Antibody variants against a KipI family kinase inhibitor

The target is a KipI family sensor histidine kinase inhibitor from Actinomycetes, possibly a single domain of it. The site centres on strands with exposed hydrophobic side chains, bordered by a helix, a loop and the charged end of the chain.

Target sequence: MDEAVTAVRRVGDRGLLVELPPRSDPHRLAAWVRDHPCAPGLTEVIPAARTVFLLGDITALRRIAQAIGAAKLPDADELGGKTVVVPVRYDGPDLAAVAERTGLSVREVVERHSGTEYRVAFFGFAPGQAFFAALPDVLHVPRRPSPRMKVPSGSLAIANEFTVIYPLDSPGGWNLIGTRAGPPLWDARAQPPNSVDVGDRVVFYEVR

Starting antibody Fv: VH: QVQLQESGPGLVKPSETLSLTCTVSGFSVGNYFLHWVRQAPGKGLEWLGVIINADDIFYNTPFTSRLTISVDTSKNQFSLKLSSVTAADTAVYYCARLEADLTLHWGQGTLVTVSS VL: EIVLTQSPDFQSVTPKEKVTITCRASQSVSTKLHWYQQKPDQSPKLLIKHASTLESGIPSRFSGSGSGTDFTLTINSLEAEDAATYYCQQGRVAPSTFGQGTKLEIK

Structure prediction before any mutation:
């Protein structure tokens, strides 16, 4: 029996941190919260990897907290947001290692990864570092034991339930399975600089 | 409303270069991935290539030596040039936009005949 | 390159019959297989996307099924207006490819 949330914690007198089970979509919970009758009493609803943070009036937070355990979350198809096609090559140096660790062929890793529709779950600290959730269970692999000193911008990488595309050259321990083949998702000169937002759907388009 | 319209000469002589333009409305060419597809009379659909951006263009293998696809964002146009044409290049040429669901939204098509 | 092979190439059919067209891919395309209808002198029209999802405005007599390498388009009660050529298209890998086509004619 799957629970909608695993914990609800007060954060000061105006905040509520809602924790979700593994493989949950925080965007679905955020959407449910925004539709709640007490939502006008909130100033922020902020999804993250496995949490949704609520900020607002204490009365609204209490009523939402009372209802959230039995929440019937909207289906992914009922959520707003655009769908963004991201062209990629599956040419990453860790692709064979991921295949070995998962017991799949390289082709099967590619088929499972590219065949999944992702959502932008949240952004990390680096500009444009969007985290896409969720990988199929079979592709859940840990970070590399020895991180690379330099991962090139545009590297397509996986760890645990997430996929990222590195927005800039940086050190990193994620498993590199490929490379972005199209425009960057973040461009400081663009308006807006991010081409994706939290809650958007992402579909990978394999190119050679 | 999203529309794509192919244009160019309807007749091209053998050995010359076939040149087509796809003019689009309802969207910016720089924001989408665009395909060229052709169909010889009485035959099936043949994919020619896709442009992801000005630097990332993927051609079908038989055409890699003869085909150039380009984009002009200032004119909102997407173009095809096919060199050294023969009668075998006679076809209806389509431009098509790759949709978010990875299907194609087709233009109207333009017939190009390669004949002396 | 992923080759798509349709069957049959041609079929002469009677109105109200059930028609089945198959598409076989040389490599898995997951569910990224789409079906188009094309009438003479027209551009292709999307019928089915992602193997089984009916495009808006397409009559419910059309349906699709399959995943991986084997796919089927079904017309459950053929109407005269369904005489056309039908193509499958894989959208998983560039270069995108099409089946050779299946022409349906009315007896």
């Amino acid at each position: 029996m799957d629970e909608a949330v695993t914990a609800v914690r007060r954060v000061g007198d105006r905040g509520l941190l809602v924790e979700l089970p593994p493989r949950s979509d925080p965007h679905r919970l955020a959407a449910w919260v925004r539709d709640h009758p007490c939502a006008p009493g909130l100033t922020e609803v902020i999804p993250a990897a496995r949490t949704v943070f609520l900020l607002g009036d204490i009365t609204a937070l209490r009523r939402i907290a009372q209802a959230i355990g039995a929440a019937k979350l909207p289906d992914a198809d009922e959520l707003g947001g655009k769908t963004v096609v991201v062209p990629v090559r599956y040419d990453g140096p860790d692709l064979a290692a991921v295949a070995e660790r998962t017991g799949l062929s390289v082709r099967e890793v590619v088929e499972r990864h590219s065949g999944t529709e992702y959502r932008v779950a949240f952004f990390g600290f680096a500009p444009g570092q969007a985290f896409f959730a969720a990988l199929p269970d079979v592709l859940h692999v840990p970070r590399r034991p020895s991180p690379r000193m330099k991962v090139p911008s545009g590297s397509l990488a996986i760890a645990n339930e997430f996929t990222v595309i590195y927005p800039l050259d940086s050190p990193g321990g994620w498993n590199l399975i490929g490379t972005r083949a199209g425009p960057p998702l973040w461009d400081a000169r663009a308006q807006p600089p991010n081409s994706v937002d939290v809650g958007d759907r992402v579909v990978f388009y394999e190119v050679r | 409303q999203v529309q794509l319209q192919e244009s160019g000469p309807g007749l091209v002589k053998p050995s010359e270069t076939l040149s087509l333009t796809c003019t689009v409305s309802g969207f910016s060419v720089g924001n989408y991935f665009l395909h060229w597809v052709r169909q010889a009379p009485g035959k099936g659909l043949e994919w020619l290539g896709v442009i992801i951006n000005a630097d990332d263009i993927f051609y079908n293998t038989p055409f890699t030596s003869r085909l150039t696809i380009s984009v002009d964002t200032s004119k909102n146009q997407f173009s095809l040039k096919l060199s050294s044409v023969t009668a075998a290049d006679t076809a209806v040429y389509y431009c098509a936009r790759l949709e978010a669901d990875l299907t194609l939204h087709w233009g109207q098509g333009t017939l190009v005949t390669v004949s002396s | 390159e992923i080759v798509l092979t349709q069957s049959p190439d041609f079929q002469s059919v009677t109105p109200k019959e059930k028609v089945t067209i198959t598409c076989r891919a040389s490599q898995s395309v997951s569910t990224k297989l789409h079906w188009y209808q094309q009438k003479p002198d027209q551009s292709p029209k999307l019928l089915i996307k992602h193997a089984s999802t009916l495009e808006s405005g397409i009559p419910s007599r059309f349906s699709g099924s399959g995943s991986g390498t084997d796919f089927t388009l079904t017309i459950n009660s053929l109407e005269a207006e369904d005489a056309a050529t039908y193509y499958c298209q894989q959208g998983r890998v560039a270069p995108s490819t099409f089946g050779q086509g299946t022409k349906l004619e009315i007896k």

All structures and binding changes here are predictions from a computational model, not experimental observations. Numbering is sequential along each chain and follows no antibody scheme. Antibody residues are marked heavy or light, and unmarked residues belong to the target. Each design is built on the running best and compared with it.

The first design carries heavy p.Ile52Val, in CDR-H2, where the isoleucine rests against target Pro87. Predicted binding is weaker. The complex cannot be modelled reliably, though the shorter valine may leave a gap beside the proline.

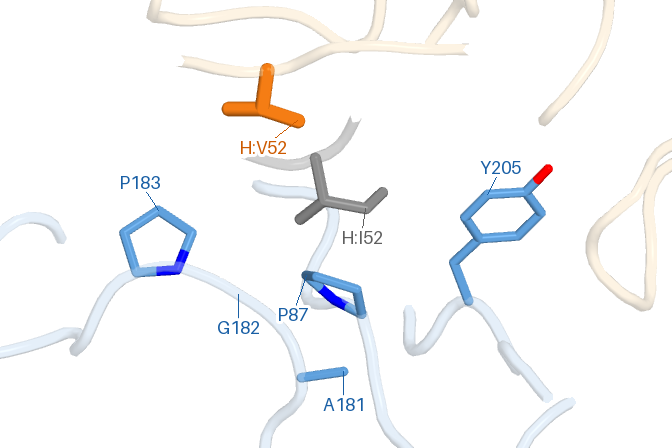
Heavy p.Ile52Val near target Pro87 and Ala181, with the old side chain in gray, the new one in orange and target residues in blue. These views use one predicted model apiece and draw its polar contacts as dashes; only those that persist from model to model count as bonds in the text.

Light p.Val93Asn changes a CDR-L3 valine that lies against target Glu206. Predicted binding weakens, and the antibody's placement becomes uncertain. A neutral amide may replace the valine's packing with nothing useful.

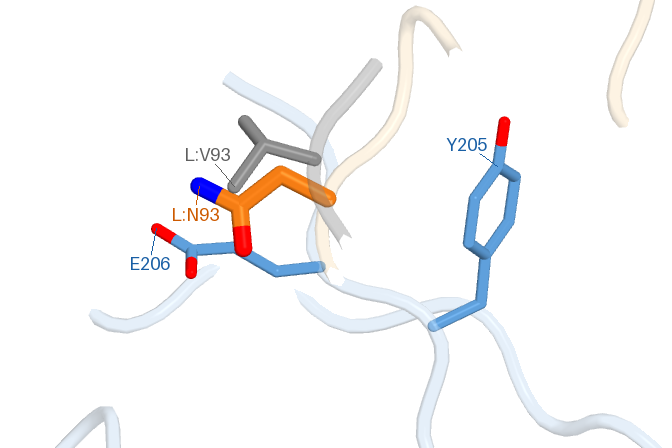
Light p.Val93Asn, overlaid on the earlier design's pose, beside target Tyr205 and Glu206.

Heavy p.Ile52Met puts a long, flexible side chain in place of the isoleucine touching Pro87. The result is weaker predicted binding, so the start remains the running best. No dependable structure emerges, but hydrophobicity alone seems insufficient here, and shape probably matters too.

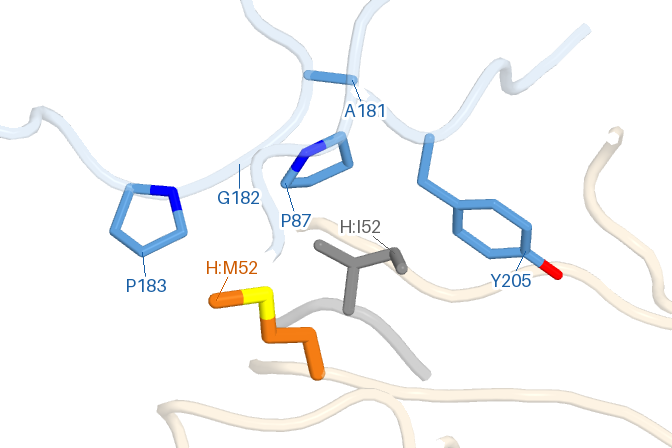
Heavy p.Ile52Met with target Pro87, Ala181, Gly182 and Pro183.

Light p.Arg92Asn replaces a CDR-L3 arginine that holds target Glu206 through a salt bridge and a backbone hydrogen bond. Predicted binding is stronger, and this design becomes the running best. The asparagine only grazes Ser114 and Glu206, so the contacts do not explain the gain.

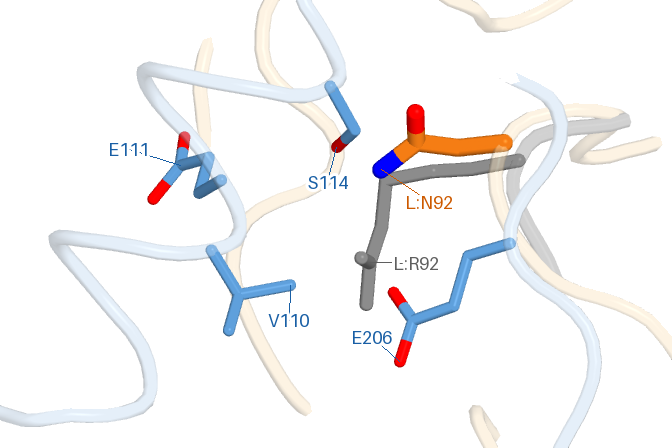
Light p.Arg92Asn near target Ser114 and Glu206.

In CDR-H2, heavy p.Phe58Glu exchanges a ring lying on target Val207 for an acid. Predicted binding is much weaker. There is no trustworthy pose, but stripping water from a charge beside a hydrophobic valine is likely to be costly.

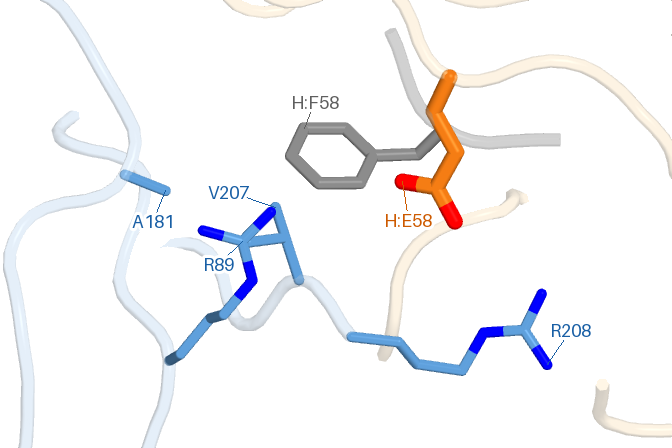
Heavy p.Phe58Glu near target Arg89 and Val207.

The next design combines heavy p.Phe33Ile in CDR-H1, heavy p.Phe58Tyr and light p.Val93Asp. Beforehand, heavy Phe33 covers Val85 and Pro87, heavy Phe58 meets Val207, and light Val93 meets Glu206. Predicted binding is about the same, and none of the mutations is kept. The isoleucine touches Pro87 and Tyr205, and the new tyrosine adds a hydrogen bond to Arg89. The aspartate forms a salt bridge with Arg208 but sits near the like charge of Glu206, so gains and costs may cancel.

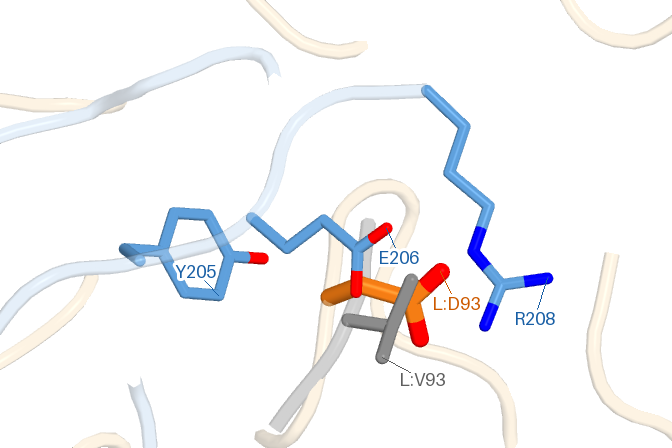
Light p.Val93Asp with target Tyr205, Glu206 and Arg208.

Light p.Gly91Ala adds a methyl group to a CDR-L3 glycine in faint contact with Tyr205. This gives weaker predicted binding. The alanine's contact is just as faint, and new contacts elsewhere do not account for the loss. The loop may need glycine's backbone freedom.

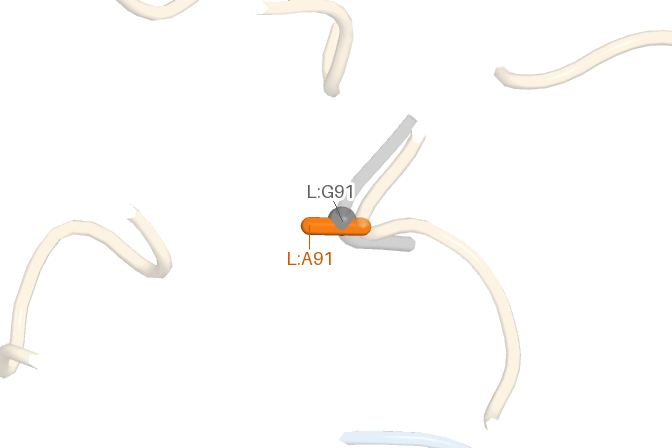
Light p.Gly91Ala, with no target residue close enough to draw.

Heavy p.Phe58Tyr, light p.Asn92Arg and light p.Pro95Gln come together. The phenylalanine rests on Val207, the asparagine brushes Ser114 and Glu206, and the CDR-L3 proline has no lasting target contact. Predicted binding is much stronger, and all three enter the running best. The tyrosine keeps Val207 and hydrogen bonds to Arg89, while the glutamine lies along Arg208 and bonds to its backbone. The restored arginine pairs with Glu206, though close to the positive Arg208, and heavy His35 gains a hydrogen bond to Tyr205. The added polar bonds plausibly help, but no single mutation can be credited.

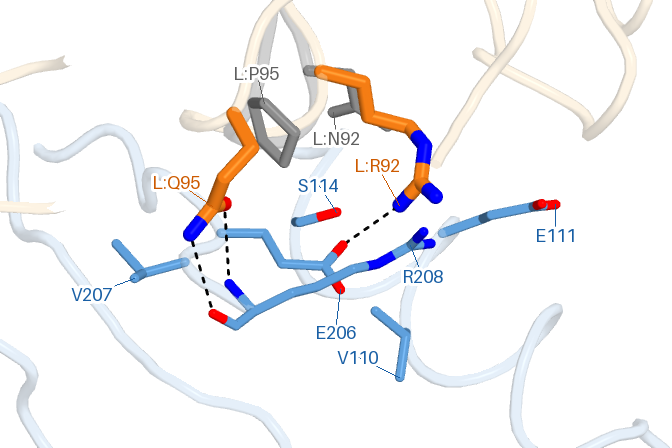
Light p.Asn92Arg and p.Pro95Gln with target Glu206, Val207 and Arg208.

Another design makes light p.Ser28Asp, light p.Lys32Phe and light p.Ala94Pro. In CDR-L1, the serine hydrogen bonds to Glu111 and the lysine skims Gly115. The CDR-L3 alanine nestles against Tyr205 and Val207 and shares a backbone hydrogen bond with Glu206. Binding is predicted to be far weaker, with no reliable placement. Proline lacks a backbone NH to donate, and aspartate could repel Glu111, but the effects cannot be separated.

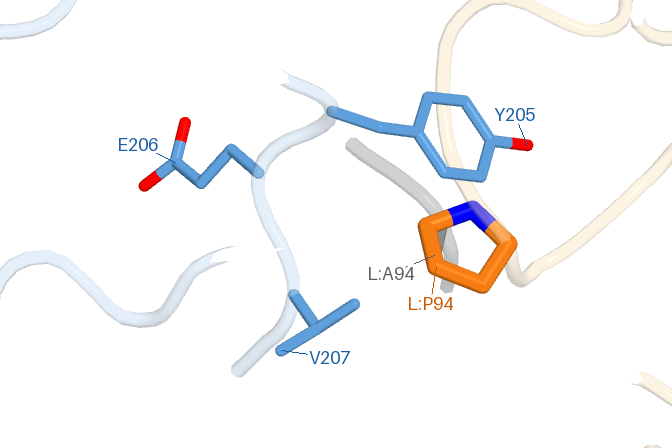
Light p.Ala94Pro beside target Tyr205, Glu206 and Val207.

Heavy p.Asp56Leu alters a CDR-H2 aspartate that just reaches Ala181 and Gly182. Predicted binding is essentially unchanged, and the running best stands. The leucine settles on Ala181, but heavy His35 and heavy Tyr58 lose their hydrogen bonds while light chain backbone bonds to Tyr205 appear, suggesting an even trade.

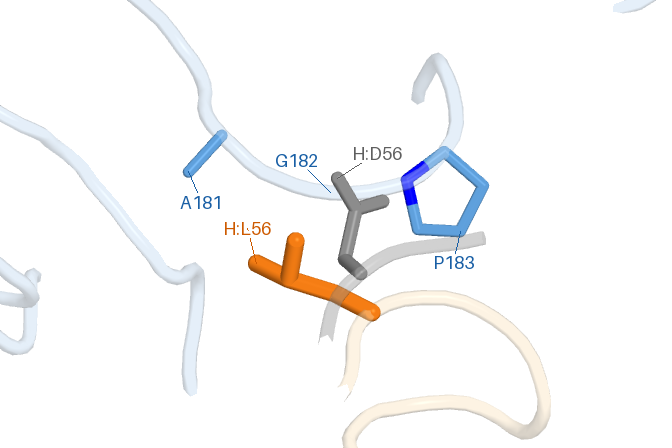
Heavy p.Asp56Leu with target Ala181, Gly182 and Pro183.

Heavy p.Asp56His is joined by heavy p.Ala100Met in CDR-H3 and light p.Ser28Thr. The aspartate lies at the edge of Ala181 and Gly182, the alanine touches Thr83, and the serine bonds to Glu111. Predicted binding is much weaker. The histidine spreads over Ala181 to Pro183, and the other two keep their partners. Heavy Leu102 loses Val203, perhaps because methionine displaces its loop. Heavy His35 and heavy Tyr58 also lose their bonds to Tyr205 and Arg89, but the previous design tolerates that, so the cause is unclear.

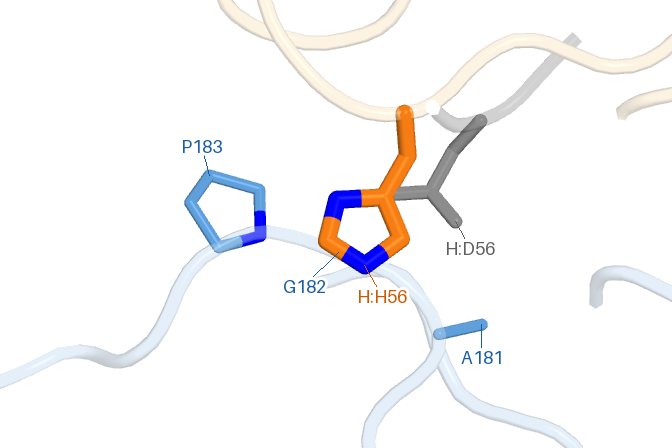
Heavy p.Asp56His with target Ala181, Gly182 and Pro183.

On its own, heavy p.Phe33Ile removes a ring that now spans Val85, Pro87 and Tyr205. Predicted binding holds about level, and the phenylalanine stays. The isoleucine retains only Tyr205, but heavy Ile52 reaches Val207 and light Arg92 gains a backbone bond to Glu206, which may compensate.

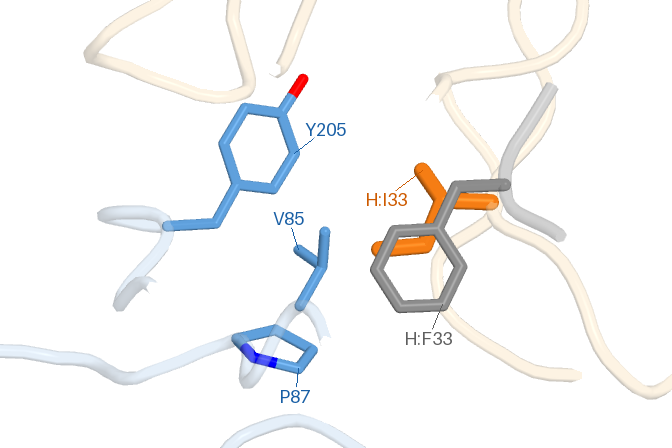
Heavy p.Phe33Ile with target Val85, Pro87 and Tyr205.

The following design carries heavy p.Tyr58Trp, light p.Lys32Tyr and light p.Gln95Gly. The old tyrosine engages Arg89 and Val207, the lysine grazes Gly115, and the glutamine holds Arg208. Much weaker predicted binding follows. The tryptophan touches Ala181 and Val207 without bonding to Arg89, the new tyrosine meets Gly115 and Val203, and the glycine makes no steady contact. Extra aromatic packing apparently cannot make up for what is lost at Arg89 and Arg208.

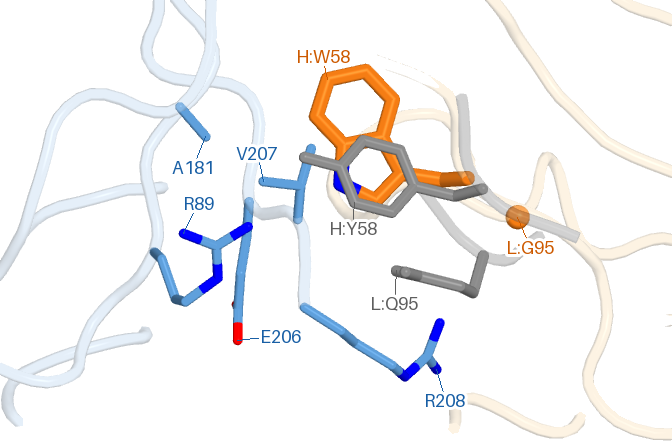
Heavy p.Tyr58Trp and light p.Gln95Gly near target Arg89, Val207 and Arg208.

Heavy p.Phe33Val, heavy p.Asp56Leu and heavy p.Leu102Gln are made together. The phenylalanine covers Val85, Pro87 and Tyr205, the aspartate brushes Ala181 and Gly182, and the CDR-H3 leucine sits on Val85, Val203 and Tyr205. Predicted binding is far weaker, and the pose is unresolved. Since heavy p.Asp56Leu alone is neutral, suspicion falls on the other two, which both reduce hydrophobic cover of the strands.

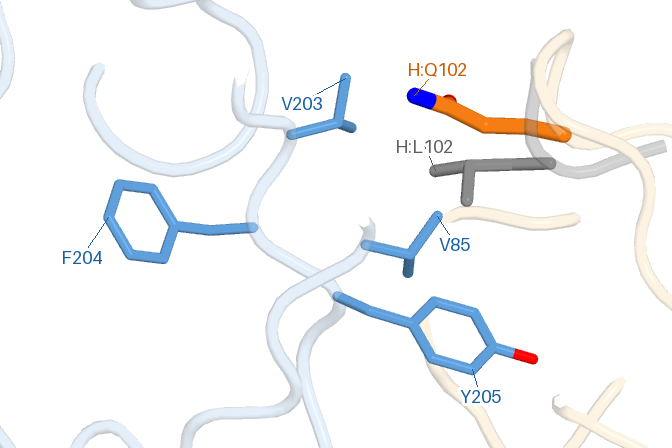
Heavy p.Leu102Gln, overlaid on the earlier design's pose, near target Val85, Val203 and Tyr205.

Heavy p.Ile52Leu moves the branch point of the side chain touching Pro87. Predicted binding is stronger, and the mutation joins the running best. The leucine keeps Pro87 and also reaches Ala181 and Gly182, while heavy Phe33 trades Tyr205 for Pro183. Branching farther from the backbone may bridge strand and loop better than valine or methionine can, although those were tried in the starting background.

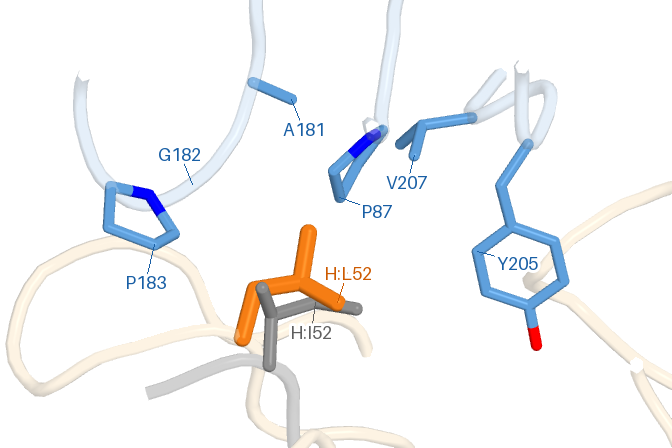
Heavy p.Ile52Leu with target Pro87, Ala181 and Gly182.

Heavy p.Phe33Tyr adds a hydroxyl to the ring lying on Val85, Pro87 and Pro183. Predicted binding becomes much weaker. The ring contacts Tyr205 in place of Pro183, and heavy Leu52 loses Pro87 and Gly182. The hydroxyl probably fits poorly in this nonpolar cluster and dislodges its neighbour.

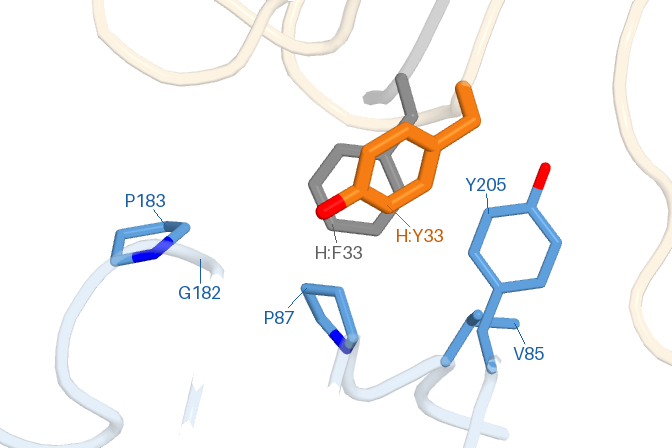
Heavy p.Phe33Tyr with target Val85, Pro87, Pro183 and Tyr205.

Heavy p.Leu102Gln is combined with light p.Val93Asp and light p.Gln95Pro. The leucine covers Val85, Val203 and Tyr205, the valine touches Glu206 and Arg208, and the old glutamine bonds to the Arg208 backbone. Predicted binding is much weaker, with no credible complex. Both designs containing heavy p.Leu102Gln end this way, which suggests that the patch disfavours an amide, though neither isolates the mutation.

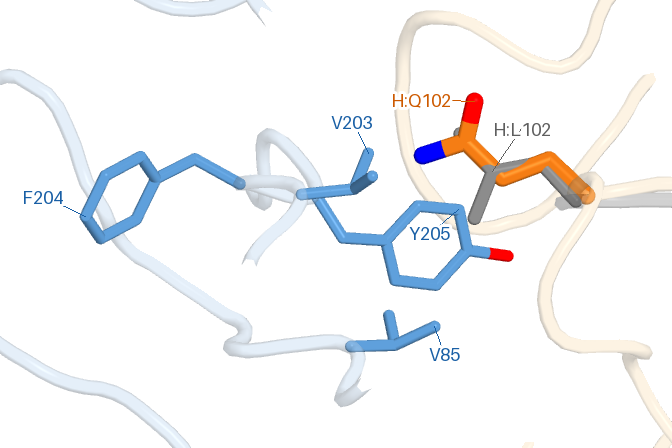
Heavy p.Leu102Gln, placed on the earlier design's pose, with target Val85, Val203, Phe204 and Tyr205.

The best design overall differs from the start by heavy p.Ile52Leu, heavy p.Phe58Tyr and light p.Pro95Gln, with light position 92 back at arginine. Its predicted binding is much stronger than the start's, and its interface is modelled with confidence.

Final sequence: VH: QVQLQESGPGLVKPSETLSLTCTVSGFSVGNYFLHWVRQAPGKGLEWLGVILNADDIYYNTPFTSRLTISVDTSKNQFSLKLSSVTAADTAVYYCARLEADLTLHWGQGTLVTVSS VL: EIVLTQSPDFQSVTPKEKVTITCRASQSVSTKLHWYQQKPDQSPKLLIKHASTLESGIPSRFSGSGSGTDFTLTINSLEAEDAATYYCQQGRVAQSTFGQGTKLEIK

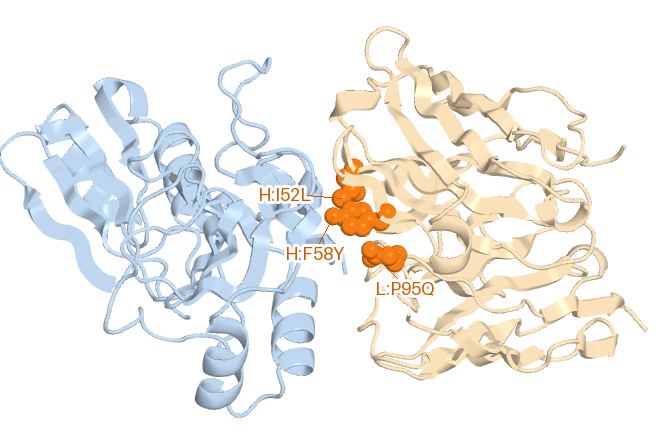
The whole final complex, with the target in pale blue, the antibody in pale orange and side chains that differ from the start as orange spheres.

The predictions favor a hydrophobic centre with polar bonds around it. Heavy Phe33, heavy Leu98 and heavy Leu102 cover the patch formed by target Val85, Pro87, Val203 and Tyr205, with isoleucine tolerated at heavy 33. Leucine at heavy 52 links that patch to the Ala181 loop, and tyrosine at heavy 58 serves both Val207 and Arg89. At the target's chain end, the favored arrangement has light Ala94 bonded to the Glu206 backbone, light Val93 packed alongside and light Gln95 holding Arg208. The salt bridge from light Arg92 appears dispensable.

The predictions disfavor tyrosine at heavy 33, valine or methionine at heavy 52, glutamate at heavy 58, alanine at light 91 and asparagine at light 93. On the less certain evidence of combined mutations, they also argue against glutamine at heavy 102, proline at light 94 and giving up the glutamine at light 95.